Changing a nanobody that faces an antibiotic biosynthesis monooxygenase

The starting design is a nanobody (VHH) that sits against its target, an antibiotic biosynthesis monooxygenase from a Chloroflexota bacterium, mainly through its CDR3 loop, with help from CDR1. All structures and outcomes here come from computation, and none has been measured in a laboratory.

Target sequence: MTLEGRIRSVLLLQPRDGDYDALVALFKQHDILGLAMREAGCLNAELQVPVNRTGPIVVTAVWTSAAGYAAWRSHPVRERLSTDIERLTERAPESIAGGVYTIAAAVG

Starting design: QVQLQESGGGSVQAGGSLKLSCAASGRIRRIYYMGWFRQAPGQDREFVATISYGGSTEYADSVKGRFTISRDNAKNTGYLQMNSLKPEDTAVYYCAADLTYFRPSRDDFAYWGQGTQVTVSS

Predicted complex (target, then binder):
Amino acid sequence: MTLEGRIRSVLLLQPRDGDYDALVALFKQHDILGLAMREAGCLNAELQVPVNRTGPIVVTAVWTSAAGYAAWRSHPVRERLSTDIERLTERAPESIAGGVYTIAAAVG
Amino acid sequence: QVQLQESGGGSVQAGGSLKLSCAASGRIRRIYYMGWFRQAPGQDREFVATISYGGSTEYADSVKGRFTISRDNAKNTGYLQMNSLKPEDTAVYYCAADLTYFRPSRDDFAYWGQGTQVTVSS
């Protein structure tokens, strides 16, 4: 399966007080990545902790289409988790320049 | 589901003013962000302004000092006051909203209105 032409999202989360484990636990407790796979058009997803534990957690996913991503953006779990994400992050995620991208080239 | 309805568009002479409104309806706990974008014929949609639930604002450089975004949280309604309008402000203006705290970028909104035309003649 080629990923070229698919949509990739990149969400950056700066943990409050350097508490990477709390954000990881939140994602696992609610199976957030699994929900995206089952209930929206997500092909794969990862939550990545910086190796040196400096800087933001990266949440990245590949979507079947713009519509698949749109379904995720309006998914109720995201609204339900907003208060927890706000409490566990040091500042609003959009201030850390993530993005939504078209995959222009891929191998694998 | 959330629906956004823009109003207040129209035609005005250069130097004039218009105020756009965006009423949000549906199942809403909190609108964390509201924003305005615009699209002129043959151009990409461009960011105009955004405002958070707490009132924090951000503007495109092209409108700073002329446009003011505001919101009424009790009414789930956002506003864009547009002063000192120029012909290059002519575009369809879209309201946008997000019910979530966490999103990848300022341009990534979950809900969009249908758009309202603003025409500024010289």

Numbering runs sequentially along each chain, without an antibody numbering scheme. In CDR3, the binder's Tyr101 and Phe102 lie against a helical stretch of the target that includes Arg78, Ser82 and Ile85, while the binder's Asp98 and Asp108 form salt bridges with target Arg73. CDR1 reaches target Glu79, Ser82 and Glu94. Each round alters the binder and compares it with the parent sequence, meaning the best design so far.

Round 1. Is binding to the target diminished in the R30E+D108E variant? Prediction: Yes, greatly diminished, and both changes are dropped. In the parent, CDR1's Arg30 only grazes target Glu79 and Glu86, while CDR3's Asp108 hydrogen-bonds to target Tyr69 and pairs with target Arg73. The variant has no reliably modelled position on the target. Glu30 may be repelled by the nearby acids, or the longer Glu108 may fit its partners poorly.

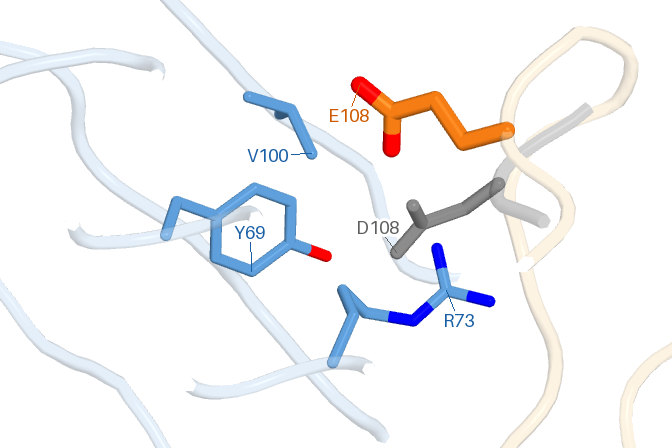
D108E is shown near target Tyr69, Arg73 and Val100, with the old side chain gray, the new one orange and target residues blue. Throughout, dashed lines are the polar contacts of just the one model drawn; the text counts only contacts that most of the models share.

Round 2. Is the R29N+Y32F variant predicted to bind the target more strongly? Prediction: No, it appears to bind far more weakly, so the parent stays. Both changes are in CDR1. Arg29 rests on target Glu79 and hydrogen-bonds to it through the backbone, whereas Asn29 hardly reaches it. Phe32 keeps the tyrosine's contact with target Ser82 and adds Glu86, but has no hydroxyl to offer these polar neighbours. The binder's Tyr101 also trades its contacts with target Ala92 for a hydrogen bond to Thr89. Either change could be responsible.

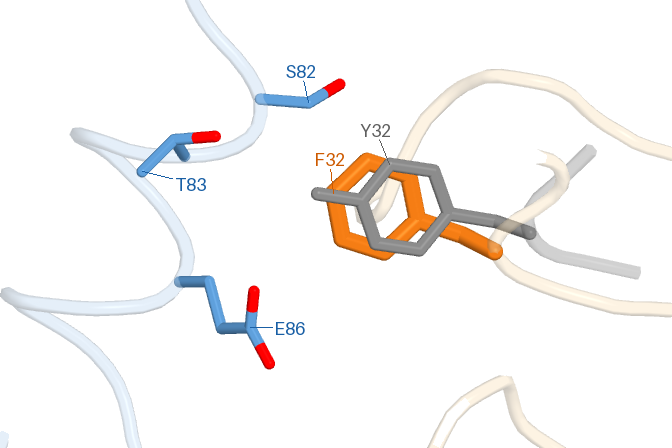
Y32F is shown with target Ser82, Thr83 and Glu86.

Round 3. How does binding shift, if at all, with the P104A+S105N variant? Prediction: It shifts upward, and this variant becomes the parent sequence. In CDR3, Ala104 keeps the proline's backbone hydrogen bond to target Gly98 and its contact with Gly99, though it loses Val100. Ser105 only brushes the target, but Asn105 hydrogen-bonds to the backbone of target Gly98. An amide suits exposed backbone, which may explain the gain, although the two changes are not separated here.

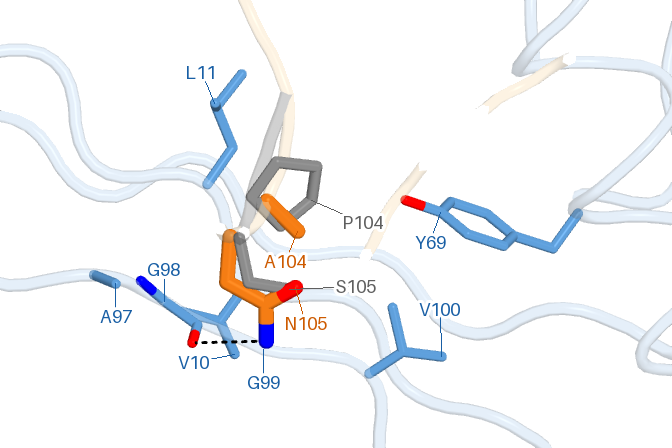
P104A+S105N is shown with target Val10, Leu11, Gly98, Gly99 and Val100.

Round 4. Is binding diminished in the D108Y+F109I variant? Prediction: Yes, severely, and neither change is kept. The parent's Phe109, in CDR3, has only a glancing contact with target Arg73, but its Asp108 engages both that arginine and target Tyr69. No dependable arrangement emerges for the variant. A bulky, neutral tyrosine cannot make the salt bridge, a plausible cause, though Ile109 might also disturb the loop.

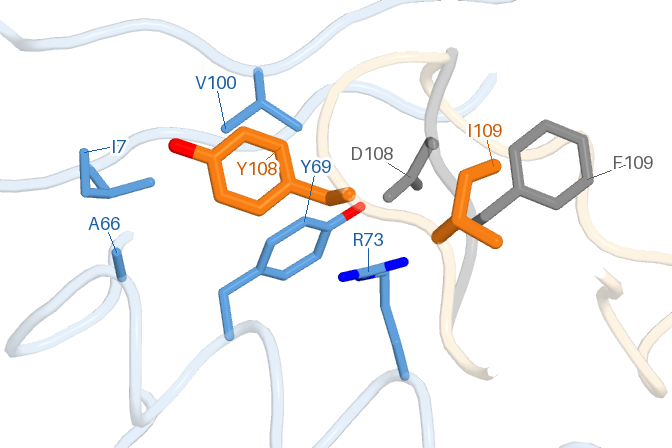
D108Y+F109I is shown with target Tyr69, Arg73 and Val100.

Round 5. Is the R29N variant predicted to bind more strongly? Prediction: No, it appears comparable, and the parent is retained. The binder's Arg29 now hydrogen-bonds to target Thr83 and, through its backbone, to Glu79. Asn29 makes no lasting contact, so those bonds seem dispensable. This points toward Y32F as the trouble in round 2, with the caution that the parent has changed since then.

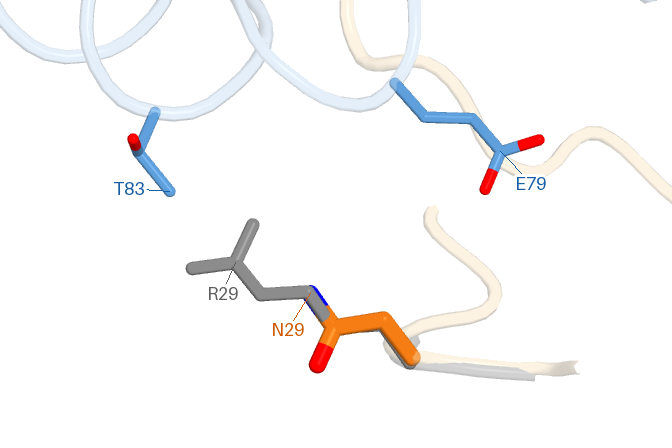
R29N is shown with target Glu79 and Thr83.

Round 6. How does binding shift with the Y101R+A104Y variant? Prediction: It shifts sharply downward, and the variant is set aside. The parent's Tyr101 lies across target Ser82, Ile85 and Glu86, and its Ala104 sits against target Gly99. The modelling cannot place the variant with confidence. Arginine replaces a flat ring with a flexible, charged chain, and tyrosine may be too large where the two backbones meet. Either could unseat CDR3.

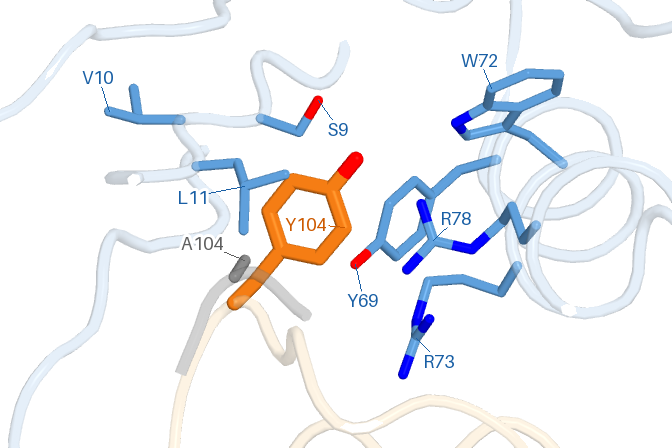
A104Y is shown with target Val10, Leu11, Tyr69, Trp72, Arg73 and Arg78.

Round 7. Is binding diminished in the D98N+A110F variant? Prediction: Yes, by a wide margin, so the parent stands. In CDR3, neutral Asn98 gives up the aspartate's salt bridge with target Arg73, while Phe110 extends the alanine's contact with that arginine to target Ser74. CDR1 gains contacts, but the binder's Phe102 and Asn105 lose their hydrogen bonds to target Arg78 and Gly98. The lost charge or the added bulk may be moving the loop.

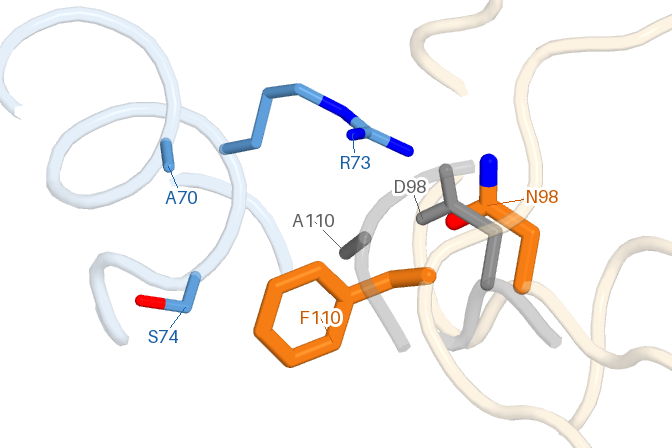
D98N+A110F is shown with target Ala70, Arg73 and Ser74.

Round 8. Is the F102L+R103L variant predicted to bind more strongly? Prediction: No, it appears to bind much more weakly, and both changes are discarded. In CDR3, Leu102 still meets target Leu11, Arg78 and Ile85, but misses Ser82, which the phenylalanine reaches. Position 103 is at the margin of the contact with either side chain, and the binder's Asn105 loses its bond to target Gly98. Leucine may fill the hydrophobic site less well than a ring, but these modest differences do not fully explain so large a drop.

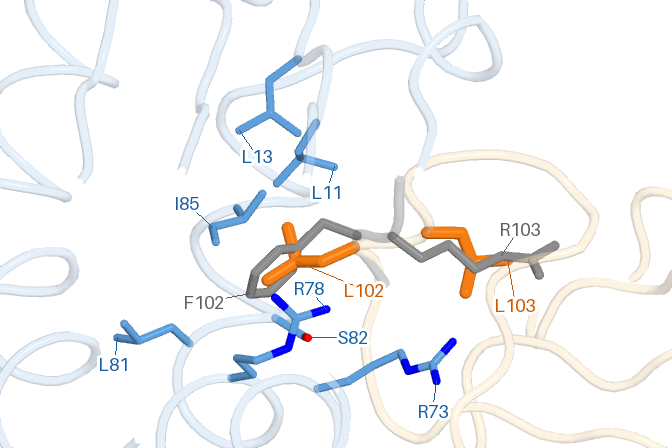
F102L+R103L is shown with target Leu11, Leu13, Arg78, Ser82 and Ile85.

Round 9. How does binding shift with the Y33D variant? Prediction: It shifts upward, giving a new parent sequence. By this stage CDR1's Tyr33 has no persistent partner, whereas Asp33 forms a salt bridge with Arg91 in a target loop. The binder's Tyr101 gains a backbone hydrogen bond to the same arginine. Its Asn105 swaps the bond to target Gly98 for contact with Gly99, and its Phe102 leaves target Ser82, so neither lost contact seems essential. This lone change earns the credit, probably by giving the arginine an opposite charge.

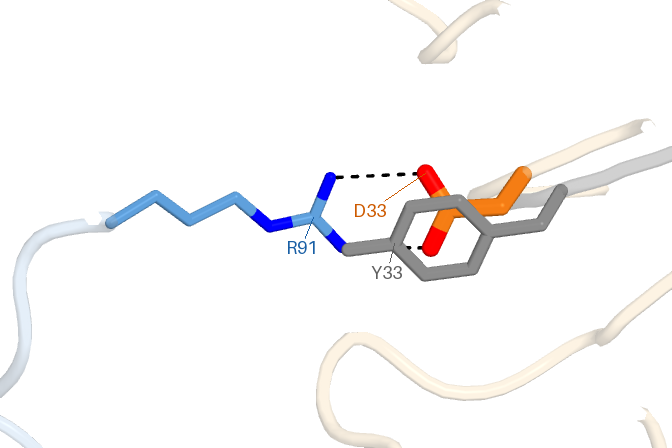
Y33D is shown with target Arg91.

Round 10. Is binding diminished in the Y111L variant? Prediction: No, it is essentially undiminished, but no better, so Tyr111 stays. This residue at the end of CDR3 only skims target Ser74, and leucine loses even that contact. Elsewhere, the binder's Thr100 and Phe109 gain contacts with target Glu79 and Arg73, while its Arg103 nears the like-charged target Arg91. The ring at 111 appears to contribute little.

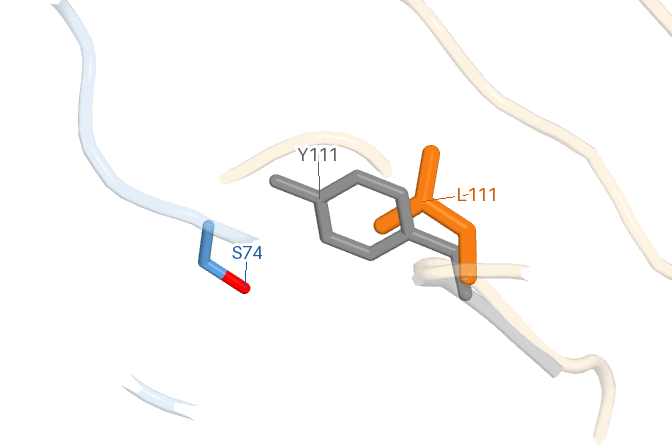
Y111L is shown with target Ser74.

Round 11. Is the T100A+F102Y variant predicted to bind more strongly? Prediction: Yes, it appears to bind more strongly, and both CDR3 changes are carried forward. Ala100 rests on target Arg78 as threonine does. Tyr102 preserves the phenylalanine's contacts with target Leu11, Arg78 and Ile85 and also reaches Leu13 on a target strand. The binder's Asp98 switches its salt bridge from target Arg73 to Arg78, and its Asp108 loses a backbone bond to Arg73. The longer aromatic side chain may fill the site better, though the smaller Ala100 could also help.

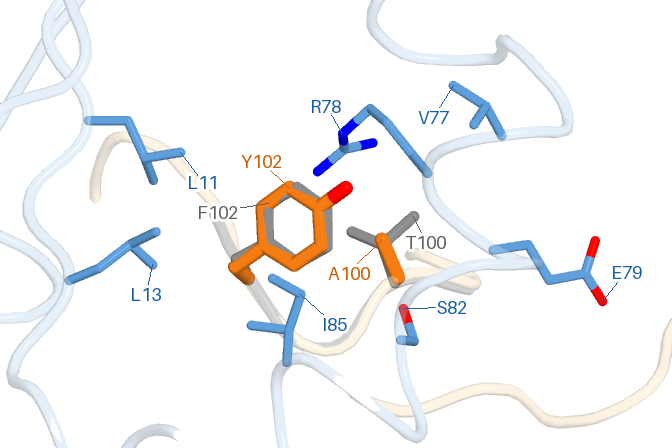
T100A+F102Y is shown with target Leu11, Leu13, Arg78, Glu79, Ser82 and Ile85.

Round 12. How does binding shift with the Y101W+A104V variant? Prediction: It doesn't shift appreciably, and the parent is kept. The binder's Trp101 reproduces the tyrosine's contacts with target Ser82, Ile85, Glu86 and Arg91, adding a hydrogen bond to Thr89. Its Val104 keeps the backbone bond to target Gly98 and reaches Val10 and Leu11, while its Asn105 slips off target Gly99. Another aromatic ring and a compact hydrophobic residue seem acceptable together, but extra contacts need not bring a gain.

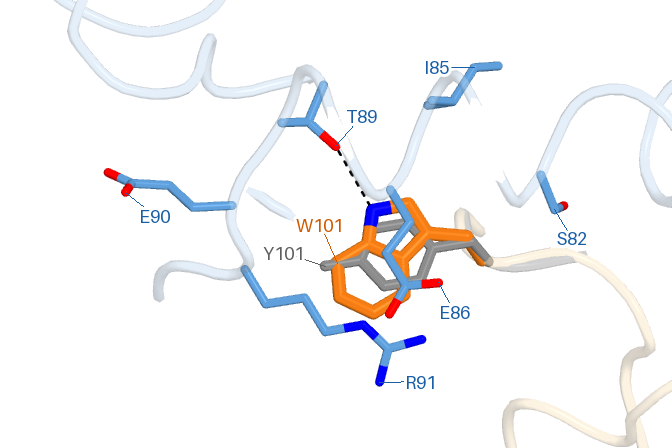
Y101W is shown with target Ser82, Ile85, Glu86, Thr89 and Arg91.

Round 13. Is binding diminished in the Y101Q variant? Prediction: Yes, diminished, so tyrosine remains. The binder's Gln101 retains both backbone hydrogen bonds, to target Ser82 and Arg91, but no longer lies against target Ile85 or Arg91. With just one change, the loss belongs to this side chain. A broad ring probably covers the isoleucine and the arginine's hydrocarbon stem better than a slender amide can.

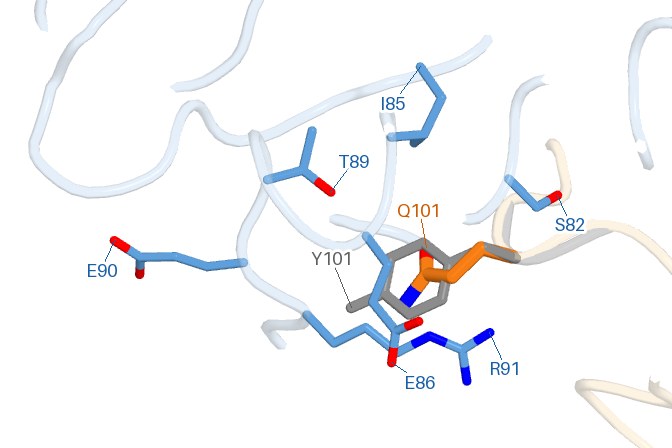
Y101Q is shown with target Ser82, Ile85, Glu86 and Arg91.

Round 14. Is the R29E+Y101E variant predicted to bind more strongly? Prediction: No, it appears to bind far more weakly, and the parent holds. The binder's Glu29 keeps the backbone bond to target Glu79 but brings a negative charge close to it. Its Glu101 gains a salt bridge with target Arg91, yet loses the backbone bond to that residue and the contact with Ile85. The binder's Tyr32 and Tyr102 also lose target Glu86 and Leu13, respectively. Repulsion and the missing ring may together outweigh the new ion pair.

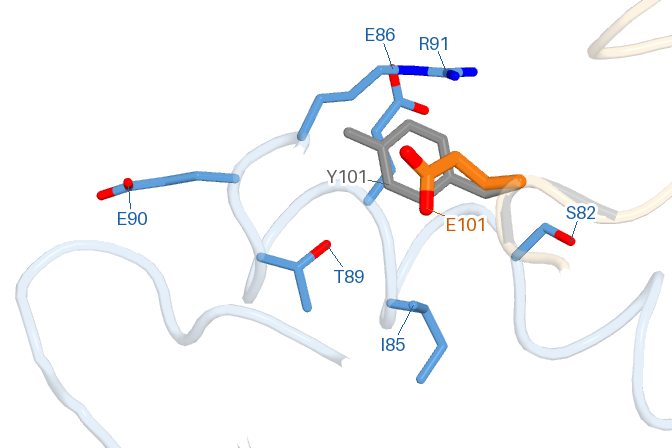
Y101E is shown with target Ser82, Ile85, Glu86 and Arg91.

Round 15. How does binding shift with the D98S+A104P variant? Prediction: It doesn't shift to any clear degree, and neither change is adopted. The binder's Ser98 forfeits the salt bridge with target Arg78, while the restored Pro104 meets target Gly98 and Gly99 just as alanine does. Unless the effects cancel, this parent needs neither the charge at 98 nor alanine at 104. That hints at larger roles for S105N in round 3 and A110F in round 7, without isolating either.

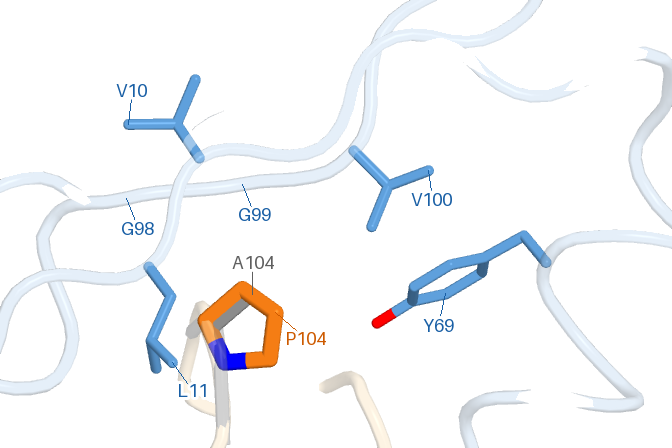
A104P is shown with target Val10, Leu11, Gly98, Gly99 and Val100.

Round 16. Is binding diminished in the D98W+F109E variant? Prediction: Yes, drastically, and the changes are dropped. In the parent, Asp98 pairs with target Arg78 and Phe109 lies just within reach of target Arg73. The variant finds no trustworthy placement, leaving no new contacts to examine. Since serine is tolerated at 98, lost charge alone is an unlikely cause. Tryptophan may crowd the site, or Phe109 may be needed to support CDR3 itself.

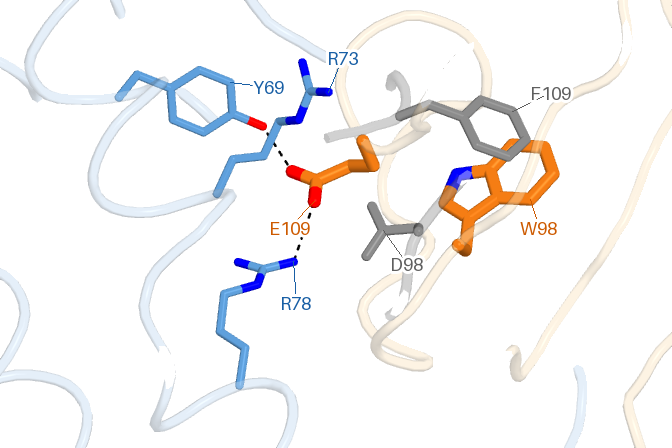
D98W+F109E is shown with target Tyr69, Arg73 and Arg78.

Round 17. Is the L99V variant predicted to bind more strongly? Prediction: No, it appears comparable, so Leu99 stays. Leucine and valine both rest against target Glu79 from this CDR3 position, suggesting that either aliphatic side chain provides enough surface.

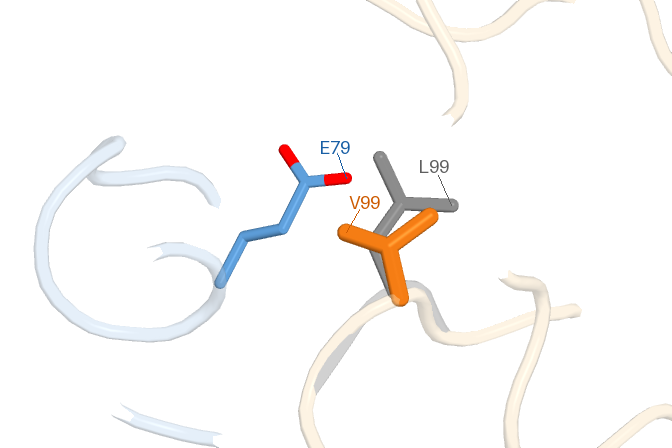
L99V is shown with target Glu79.

The best design overall is the parent sequence from round 11, carrying Y33D+T100A+F102Y+P104A+S105N. It is predicted to bind far more strongly than the starting design, and its interface is modelled with confidence.

Final design: QVQLQESGGGSVQAGGSLKLSCAASGRIRRIYDMGWFRQAPGQDREFVATISYGGSTEYADSVKGRFTISRDNAKNTGYLQMNSLKPEDTAVYYCAADLAYYRANRDDFAYWGQGTQVTVSS

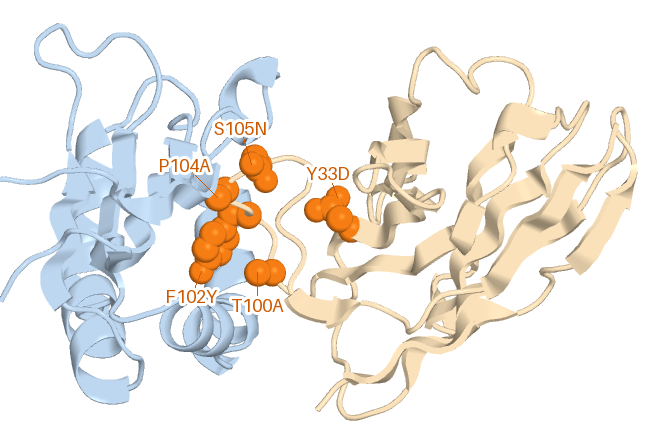
The whole final complex is shown with the target pale blue, the binder pale orange and the side chains that differ from the start as orange spheres.

For this target, the predictions favor two aromatic residues at the centre of CDR3. Binder position 101 suits tyrosine, or apparently tryptophan, spread over target Ser82, Ile85, Glu86 and Arg91. Position 102 suits tyrosine, reaching target Leu11 and Leu13 beside Arg78 and Ile85. Around this core, they favor binder Asp33 opposite target Arg91, Asp108 against target Tyr69 and Arg73, and Tyr32 with its hydroxyl available to target Glu86. A compact residue at binder position 104 preserves the backbone bond to target Gly98, and the best design accompanies it with Ala100 and Asn105.

Binder positions 29, 98, 99 and 111 appear to allow some latitude. The clearest thing to avoid is giving up the ring at 101. Evidence from paired changes also argues against acids at binder positions 29 and 30 near target Glu79 and Glu86, bulky rings at 98, 104 or 110, leucines at 102 and 103, and replacing the binder's Tyr32, Asp108 or Phe109.